# Matching a helical minibinder to a charged and aromatic surface on an NYN domain

This site asks a binder to satisfy different kinds of chemistry at once. Arginines and aspartates call for polar partners, tryptophans offer broad rings to pack against, and stretches of backbone offer hydrogen bonds. The target is an NYN domain-containing protein from Mycobacteriales, and the binder is a 77-residue helical miniprotein.

Target sequence: MTTTPIASVKAGRHRCTRPRTLHLIDLENLLGGRIDPHAVATLWNHYRELTAMRWDDHVIVAVSRRHALDTFTALPATVQRVVGPNSPDGADHALLDAIDIDWAARRFGQVIVATGDHIFTDTARRLAATGLQLVQVLGLGYTATDLYHQCPTQLHLPTPRRRAPHPVAAAAAA

Starting binder: MSKEERELIEALDKLIELNEKADDETSRRIKALKAKVKSGEVSQEDVRKLLEELDKARSPEEAIEIVLEFIEKHFKQ

Predicted structure:
Amino acid sequence: MTTTPIASVKAGRHRCTRPRTLHLIDLENLLGGRIDPHAVATLWNHYRELTAMRWDDHVIVAVSRRHALDTFTALPATVQRVVGPNSPDGADHALLDAIDIDWAARRFGQVIVATGDHIFTDTARRLAATGLQLVQVLGLGYTATDLYHQCPTQLHLPTPRRRAPHPVAAAAAA
Amino acid sequence: MSKEERELIEALDKLIELNEKADDETSRRIKALKAKVKSGEVSQEDVRKLLEELDKARSPEEAIEIVLEFIEKHFKQ
Repeated sequence: MTTTPIASVKAGRHRCTRPRTLHLIDLENLLGGRIDPHAVATLWNHYRELTAMRWDDHVIVAVSRRHALDTFTALPATVQRVVGPNSPDGADHALLDAIDIDWAARRFGQVIVATGDHIFTDTARRLAATGLQLVQVLGLGYTATDLYHQCPTQLHLPTPRRRAPHPVAAAAAA
Repeated sequence: MSKEERELIEALDKLIELNEKADDETSRRIKALKAKVKSGEVSQEDVRKLLEELDKARSPEEAIEIVLEFIEKHFKQ
């Protein structure tokens, strides 16, 4: 028995075979708080493959000021760059402030919420209420239950488990 | 700057990057349009119209053609 899951997407404008995607990326959550240029570049390559990113998709990446240099030197110049203050939720609030719900509904058919952070739950709910198709991308950070349930689809970055130096290894280096 | 202006500027940047193996004249013309959008010299209506036309492009090559036609219609160069 096969259901017919073909969803009619009427967000914005065109009857394309696959609608344009708005990517909202909370990079610090996806990387579990560890930002360096190599990690960012590796994540970006996996993210593009995982989401089947198109040339005409729109990407917003937010980080706190302390991570801006390491992040934006490792990403294409074409991503929309959002820098928040170094406070605990600074990047998250800056990303939320960069979103215009009506603009998103006019210009896209799908939004990817690339974070597990609960602070995005109300915005995700509002985006879904416009008829936008929501997809969540998850990485190394924790995943809040309310955001998870707000997004009908989850994609998981192929990230290795956290690898911290083992105390035995550190003693051997001494 | 409006969300549509930012969106258009980033699309033009992508086309400049994708055009890296094409000719310098095309890249120069797209960069000039980008500058006019950043300075507010392109009306909001024309920004919206160009974005709507770009939505019809099925490839970067088609998108570049759309941008060049827009430049031809709106700027004497």

All structures here are models, and every statement about binding is a prediction drawn from a modeled interface, with nothing measured.

In the starting design, binder helix 1 makes most of the contacts. Binder E4 forms a salt bridge with target R106, and binder E7 does so with target R20 and R107. From helix 3, binder D55 also pairs with target R107. Binder L15, L18, P60 and A63 gather around target W55.

Each mutant is made from, and compared with, the working design, meaning the best one so far. Substitutions are always in the binder.

## K56E/E65R

These substitutions reverse charges on binder helices 3 and 4, where neither K56 nor E65 has a steady target contact. The mutant underperforms the starting design in silico by a wide margin. It has no reliable docked pose, and the original contacts do not explain why.

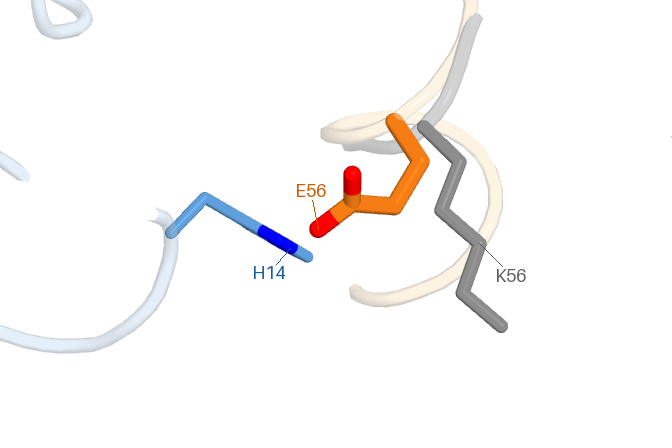
K56E is overlaid on the earlier pose near target H14, with the old side chain gray, the new one orange and target residues blue. The close-ups each come from a single predicted structure, whose polar contacts are dashed; a bond that most other predictions lack is treated as absent in the text.

## R6E/D13H

On binder helix 1, R6 packs against target Q80, while D13 only grazes target T78. Changing both is predicted to destabilize the complex severely, and no dependable binding mode emerges. Glutamate is shorter than arginine and opposite in charge, so it may suit Q80 less well, but the histidine could equally be responsible.

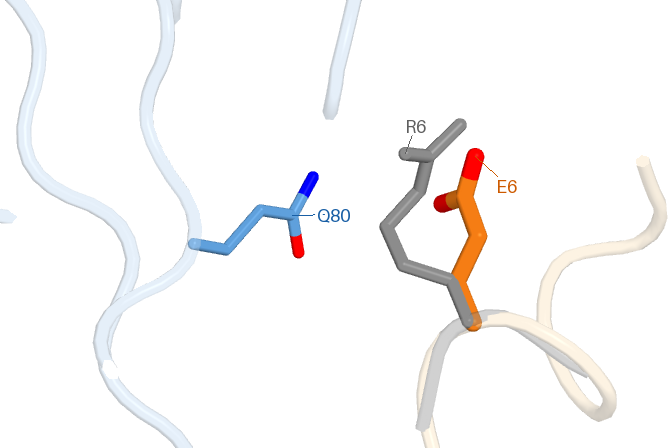
R6E is overlaid on the earlier pose beside target Q80.

## K14R/S59D

Binder K14, on helix 1, hydrogen bonds to the backbone of target W55 and D57 and rests against target T78. Binder S59, in the loop between helices 3 and 4, just brushes target W55. A large drop in affinity is expected, and the mutant's placement is uncertain. Arginine keeps the charge, but its wide, flat tip may not fit where lysine's compact amine meets the backbone.

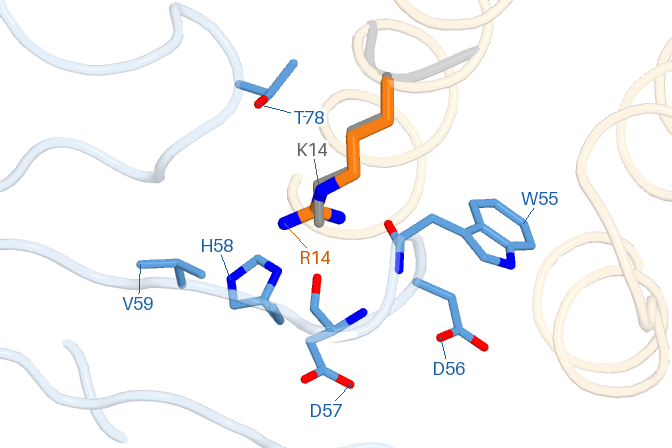
K14R is overlaid on the earlier pose among target W55, D56, D57, H58, V59 and T78.

## K14R/R48E

The same replacement of the backbone-binding lysine now accompanies a charge reversal at binder R48, a helix 3 residue without a stable target contact. This mutant underperforms in silico, though less drastically than the last. It too lacks a trustworthy pose, which adds to the suspicion against arginine at position 14.

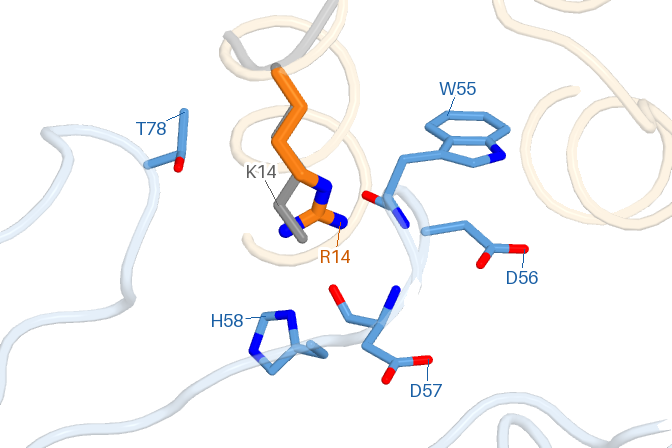
K14R is overlaid on the earlier pose near target W55, D57, H58 and T78.

## K14R/P60I

Here K14R is paired with a change at binder P60, which packs on target W55 from the start of helix 4. The pair is predicted to destabilize the complex strongly, leaving no convincing pose. Every K14R mutant has fallen behind, so lysine is plausibly preferred, although the substitution is never tested alone. Losing the proline ring may add its own cost.

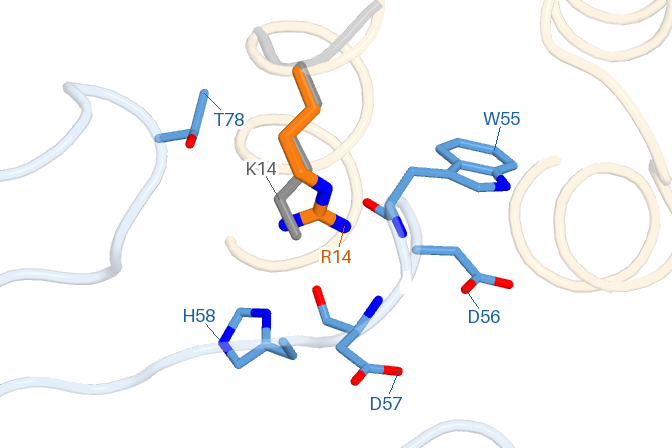
K14R is shown on the earlier pose with target W55, D56, D57, H58 and T78.

## S59E/P60V

Both positions lie by target W55, which binder S59 touches lightly and binder P60 packs against. In silico, the mutant greatly underperforms the working design, and its position on the target is unresolved. Valine, like isoleucine, is hydrophobic but cannot restrain the backbone as proline does. That restraint may matter here, though the glutamate's effect cannot be separated out.

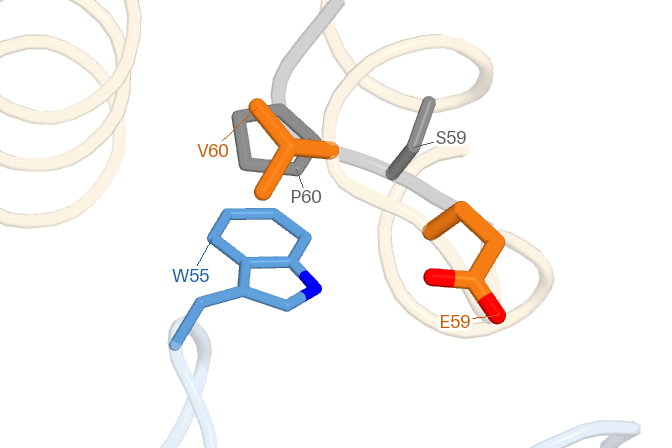
S59E and P60V are shown with target W55.

## R58G/S59D

In the same binder loop, R58 has no lasting target contact and S59 skims target W55. Together, the substitutions are expected to enhance affinity substantially, and this mutant becomes the working design.

G58 and D59 each touch target W55 only lightly. Farther away, binder E10 gains a hydrogen bond to the backbone of target V59 and trades packing on target Q80 for T78, which binder D13 now also packs against. Glycine may let the loop turn more easily, and aspartate can cap the start of a helix, so the benefit could come from how the binder is seated. S59D also appeared in the unsuccessful K14R/S59D mutant, so it is no guarantee of a gain.

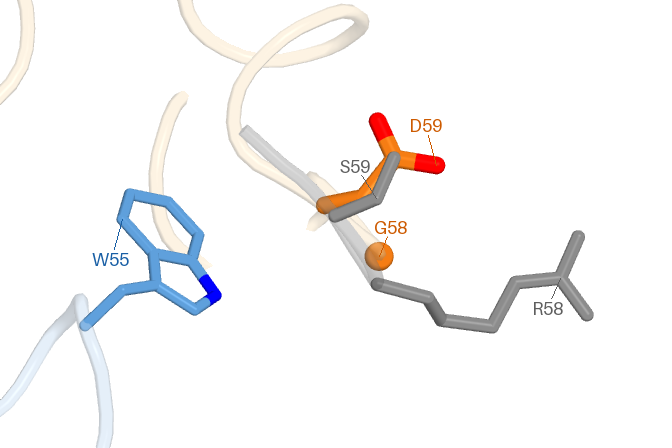
R58G and S59D are shown beside target W55.

## D13Q/K56E

Binder D13 now packs on target T78, while binder K56 still makes no steady contact. This mutant outperforms the working design in silico by a large margin and replaces it.

Q13 packs on target A77, and E56 has no consistent partner. Binder K14 recovers its hydrogen bond to the backbone of target W55, and binder L18 packs on that residue again. Binder E10 returns to target Q80, giving up its packing on T78 and its hydrogen bonds to H58 and V59. Glutamine is longer than aspartate, neutral and more comfortable in a helix, which may suit this small, uncharged patch, though credit belongs to the pair. The result also suggests that the earlier K56E/E65R loss came from E65R or from the different background.

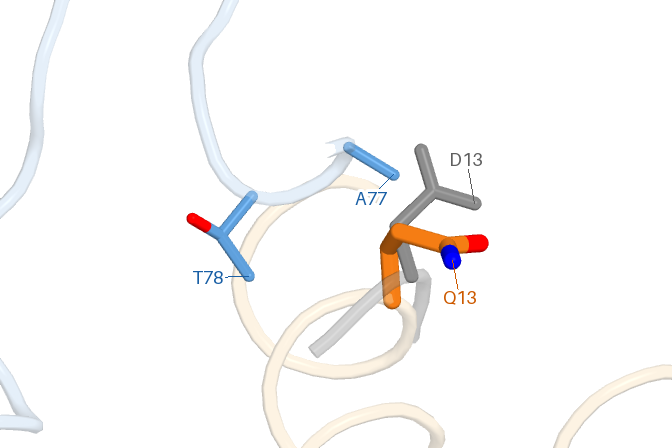
D13Q is shown with target A77 and T78.

## E10Y/A57Q

In the working design, binder E10 lies against target H58 and Q80, and binder loop residue A57 packs on target W55. Enlarging both is predicted to reduce affinity sharply. The model finds no secure pose, perhaps because tyrosine crowds the target strands or glutamine needs more room than alanine has.

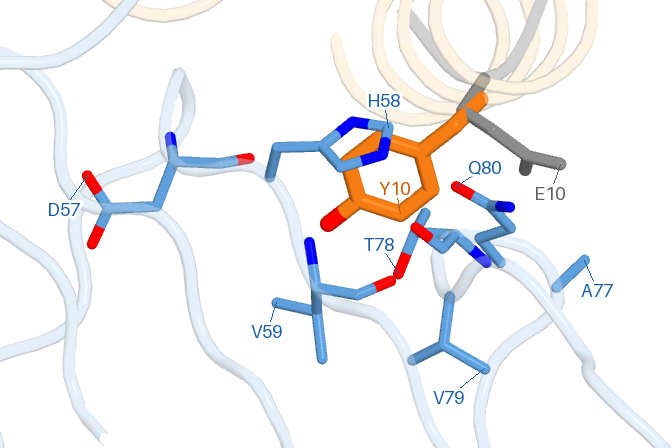
E10Y is overlaid on the earlier pose near target H58, V59, T78 and Q80.

## G58R/I66V

Binder G58, which grazes target W55, reverts to arginine, and I66, a helix 4 residue with no steady target contact, is shortened. The predicted result is a much less stable complex. R58 now packs on target H14 and V66 brushes target R13, both outside the main site. The loss fits a preference for glycine in the loop, but valine could also loosen the binder's own packing.

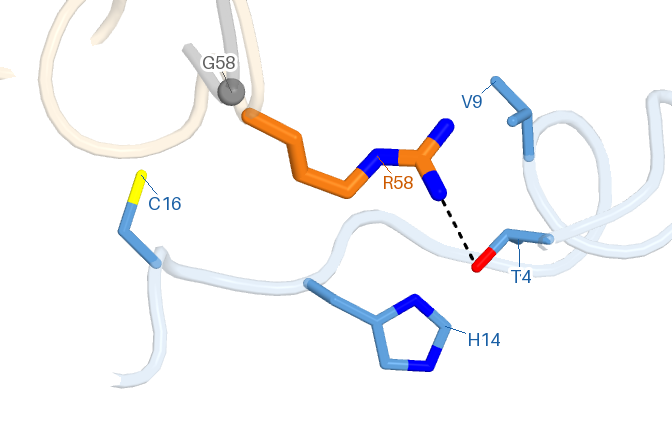
G58R is shown with target T4, V9, H14 and C16.

## R6M/E53D

Binder R6 packs on target Q80, and binder E53, on helix 3, has no regular target partner. The mutant is expected to reduce affinity, by a clear but moderate amount. M6 retains the Q80 contact and D53 makes none, while binder A57 loses its packing on target W55. Arginine may offer more than a long chain, or aspartate may unsettle helix 3 and the following loop.

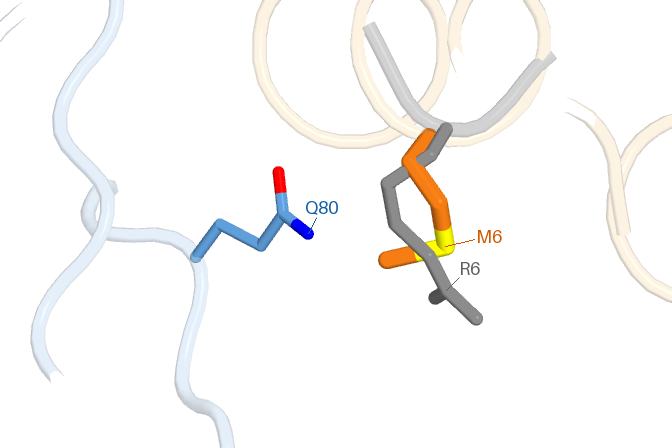
R6M is shown beside target Q80.

## D55H/I66L

Binder D55 forms a salt bridge with target R107, whereas binder I66 has no steady part in the interface. This combination underperforms badly in silico and yields no credible docking arrangement. Histidine cannot supply a negative charge to the arginine, which is the likeliest explanation, although leucine may contribute.

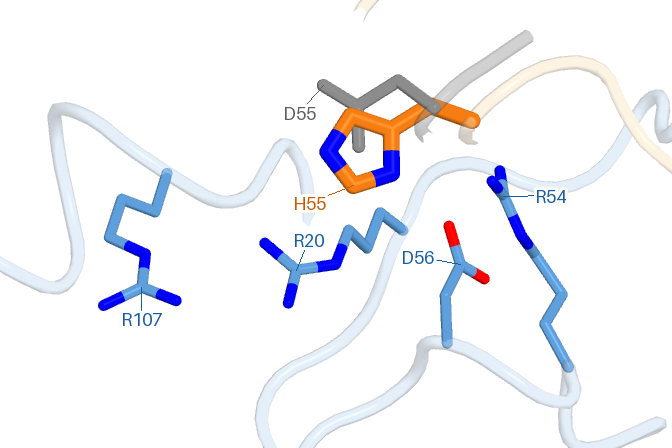
D55H is shown with target R20, R54, D56 and R107.

## K3R/E7N

Binder K3 hydrogen bonds to the backbone of target D97 and packs along A98, I99, D100 and W103. Binder E7 forms salt bridges with target R20 and R107, hydrogen bonds to W103, and packs against H58, W103 and R107. Substituting both is predicted to destabilize the complex greatly, and no pose can be trusted. Asparagine lacks glutamate's charge and reach, and arginine may fit the lysine's backbone site poorly.

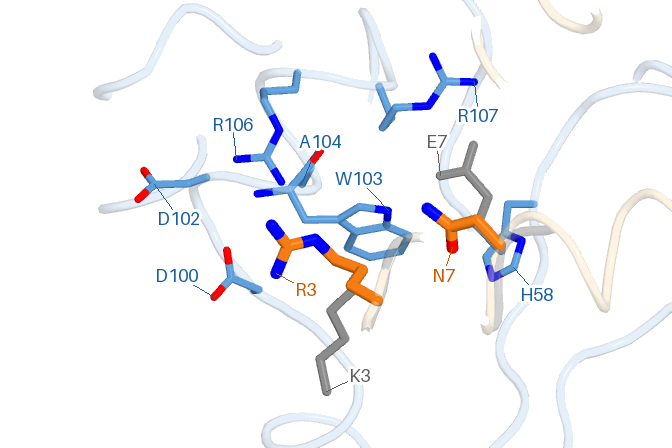
E7N and K3R are overlaid on the earlier pose near target H58, D100, W103, R106 and R107.

## Q13M/D55N

Binder Q13 rests on target A77, and binder D55 is paired with target R107. Predicted affinity falls steeply for this mutant.

M13 packs on target T78, and N55 hydrogen bonds to target R20 and R107. Binder L15 gains packing on target W55, but binder K3 and K14 lose their hydrogen bonds to the backbone of target D97 and W55, respectively, and binder E10 leaves target Q80. As with D55H, the result suggests that a neutral polar group is a poor substitute for the carboxylate, though methionine may also shift helix 1.

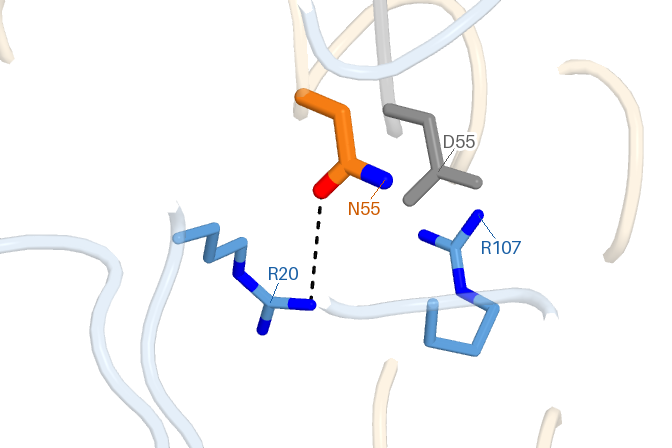
D55N is shown with target R20 and R107.

## R6M/E62W

Binder R6, the partner of target Q80, again becomes methionine, while tryptophan replaces binder E62, a helix 4 residue without steady target contact. The mutant underperforms heavily in silico and has no well-defined pose. R6M cost less alongside E53D, hinting that the bulky ring or the lost charge at position 62 adds a penalty.

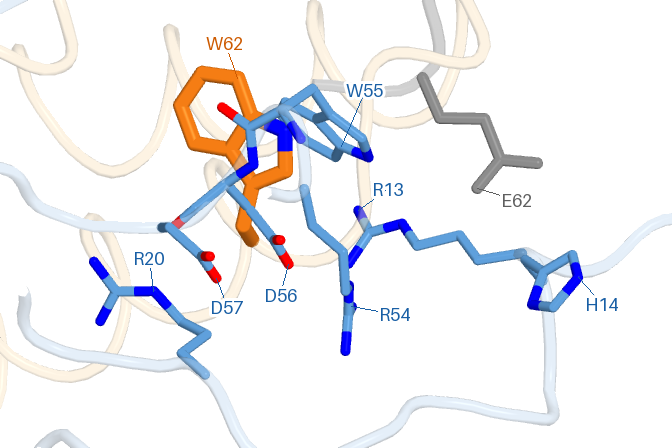
E62W is overlaid on the earlier pose near target R13, H14, R54 and W55.

## E7L/E10W

Hydrophobic residues replace binder E7, which bridges target R20 and R107, and binder E10, which packs on target H58 and Q80. A major loss of affinity is expected, with no reliable model of the complex. Leucine would leave the arginines without a key charged partner, and tryptophan, like tyrosine before it, may be too bulky at position 10.

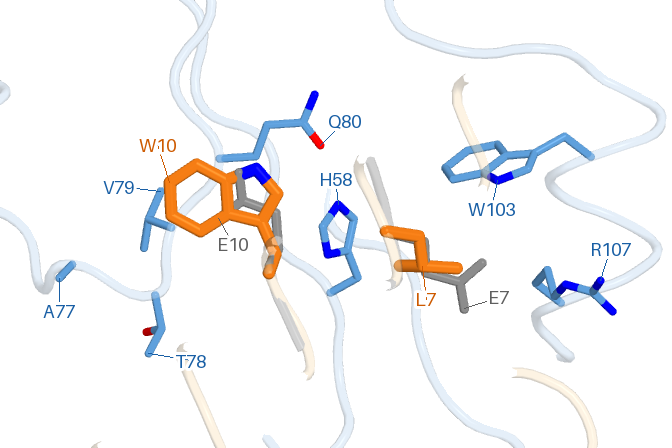
E10W and E7L are overlaid on the earlier pose near target H58, T78, Q80, W103 and R107.

## P60V/E62Y

On binder helix 4, P60 packs against target W55 and E62 has no persistent target contact. The substitutions are predicted to destabilize the complex markedly, and the pose is again uncertain. This agrees with the earlier losses on replacing the proline or putting an aromatic ring at position 62, without showing which matters more.

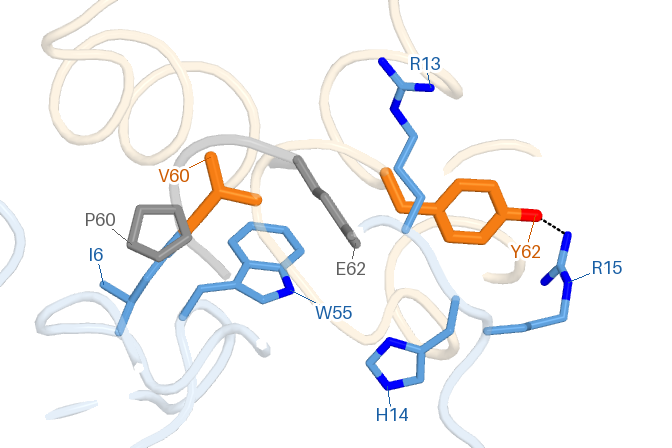
P60V and E62Y are shown with target I6, R13, H14, R15 and W55.

## What the predictions favor at this site

The best design overall carries D13Q/K56E/R58G/S59D. It far outperforms the starting design in silico, and its interface is modeled with confidence.

Final binder: MSKEERELIEALQKLIELNEKADDETSRRIKALKAKVKSGEVSQEDVRKLLEELDEAGDPEEAIEIVLEFIEKHFKQ

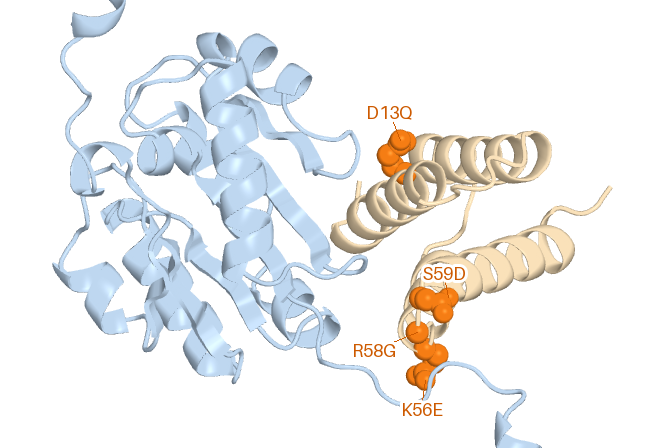
The final complex shows the target in pale blue and the binder in pale orange, with side chains that differ from the start as orange spheres.

Every mutant carries paired substitutions, so preferences at single positions remain inferences. The predictions favor acidic side chains facing the target's arginines: binder E7 at R20 and R107, D55 at R107, and the unvaried E4 at R106. They also favor lysines at binder positions 3 and 14, where a compact amine can hydrogen bond to target backbone.

Between these anchors, long polar side chains do well, with binder R6 on target Q80, E10 on H58 and Q80, Q13 on A77, and E17 on T78. Target W55 is covered by binder L18, A57, P60 and A63, together with the chain of K14. The favored loop nearby has glycine at 58 and aspartate at 59, following glutamate at 56.

The changes to avoid, on these predictions, are neutralizing binder E7 or D55, swapping the anchoring lysines for arginine, replacing P60, and placing large aromatic rings at binder position 10 or 62.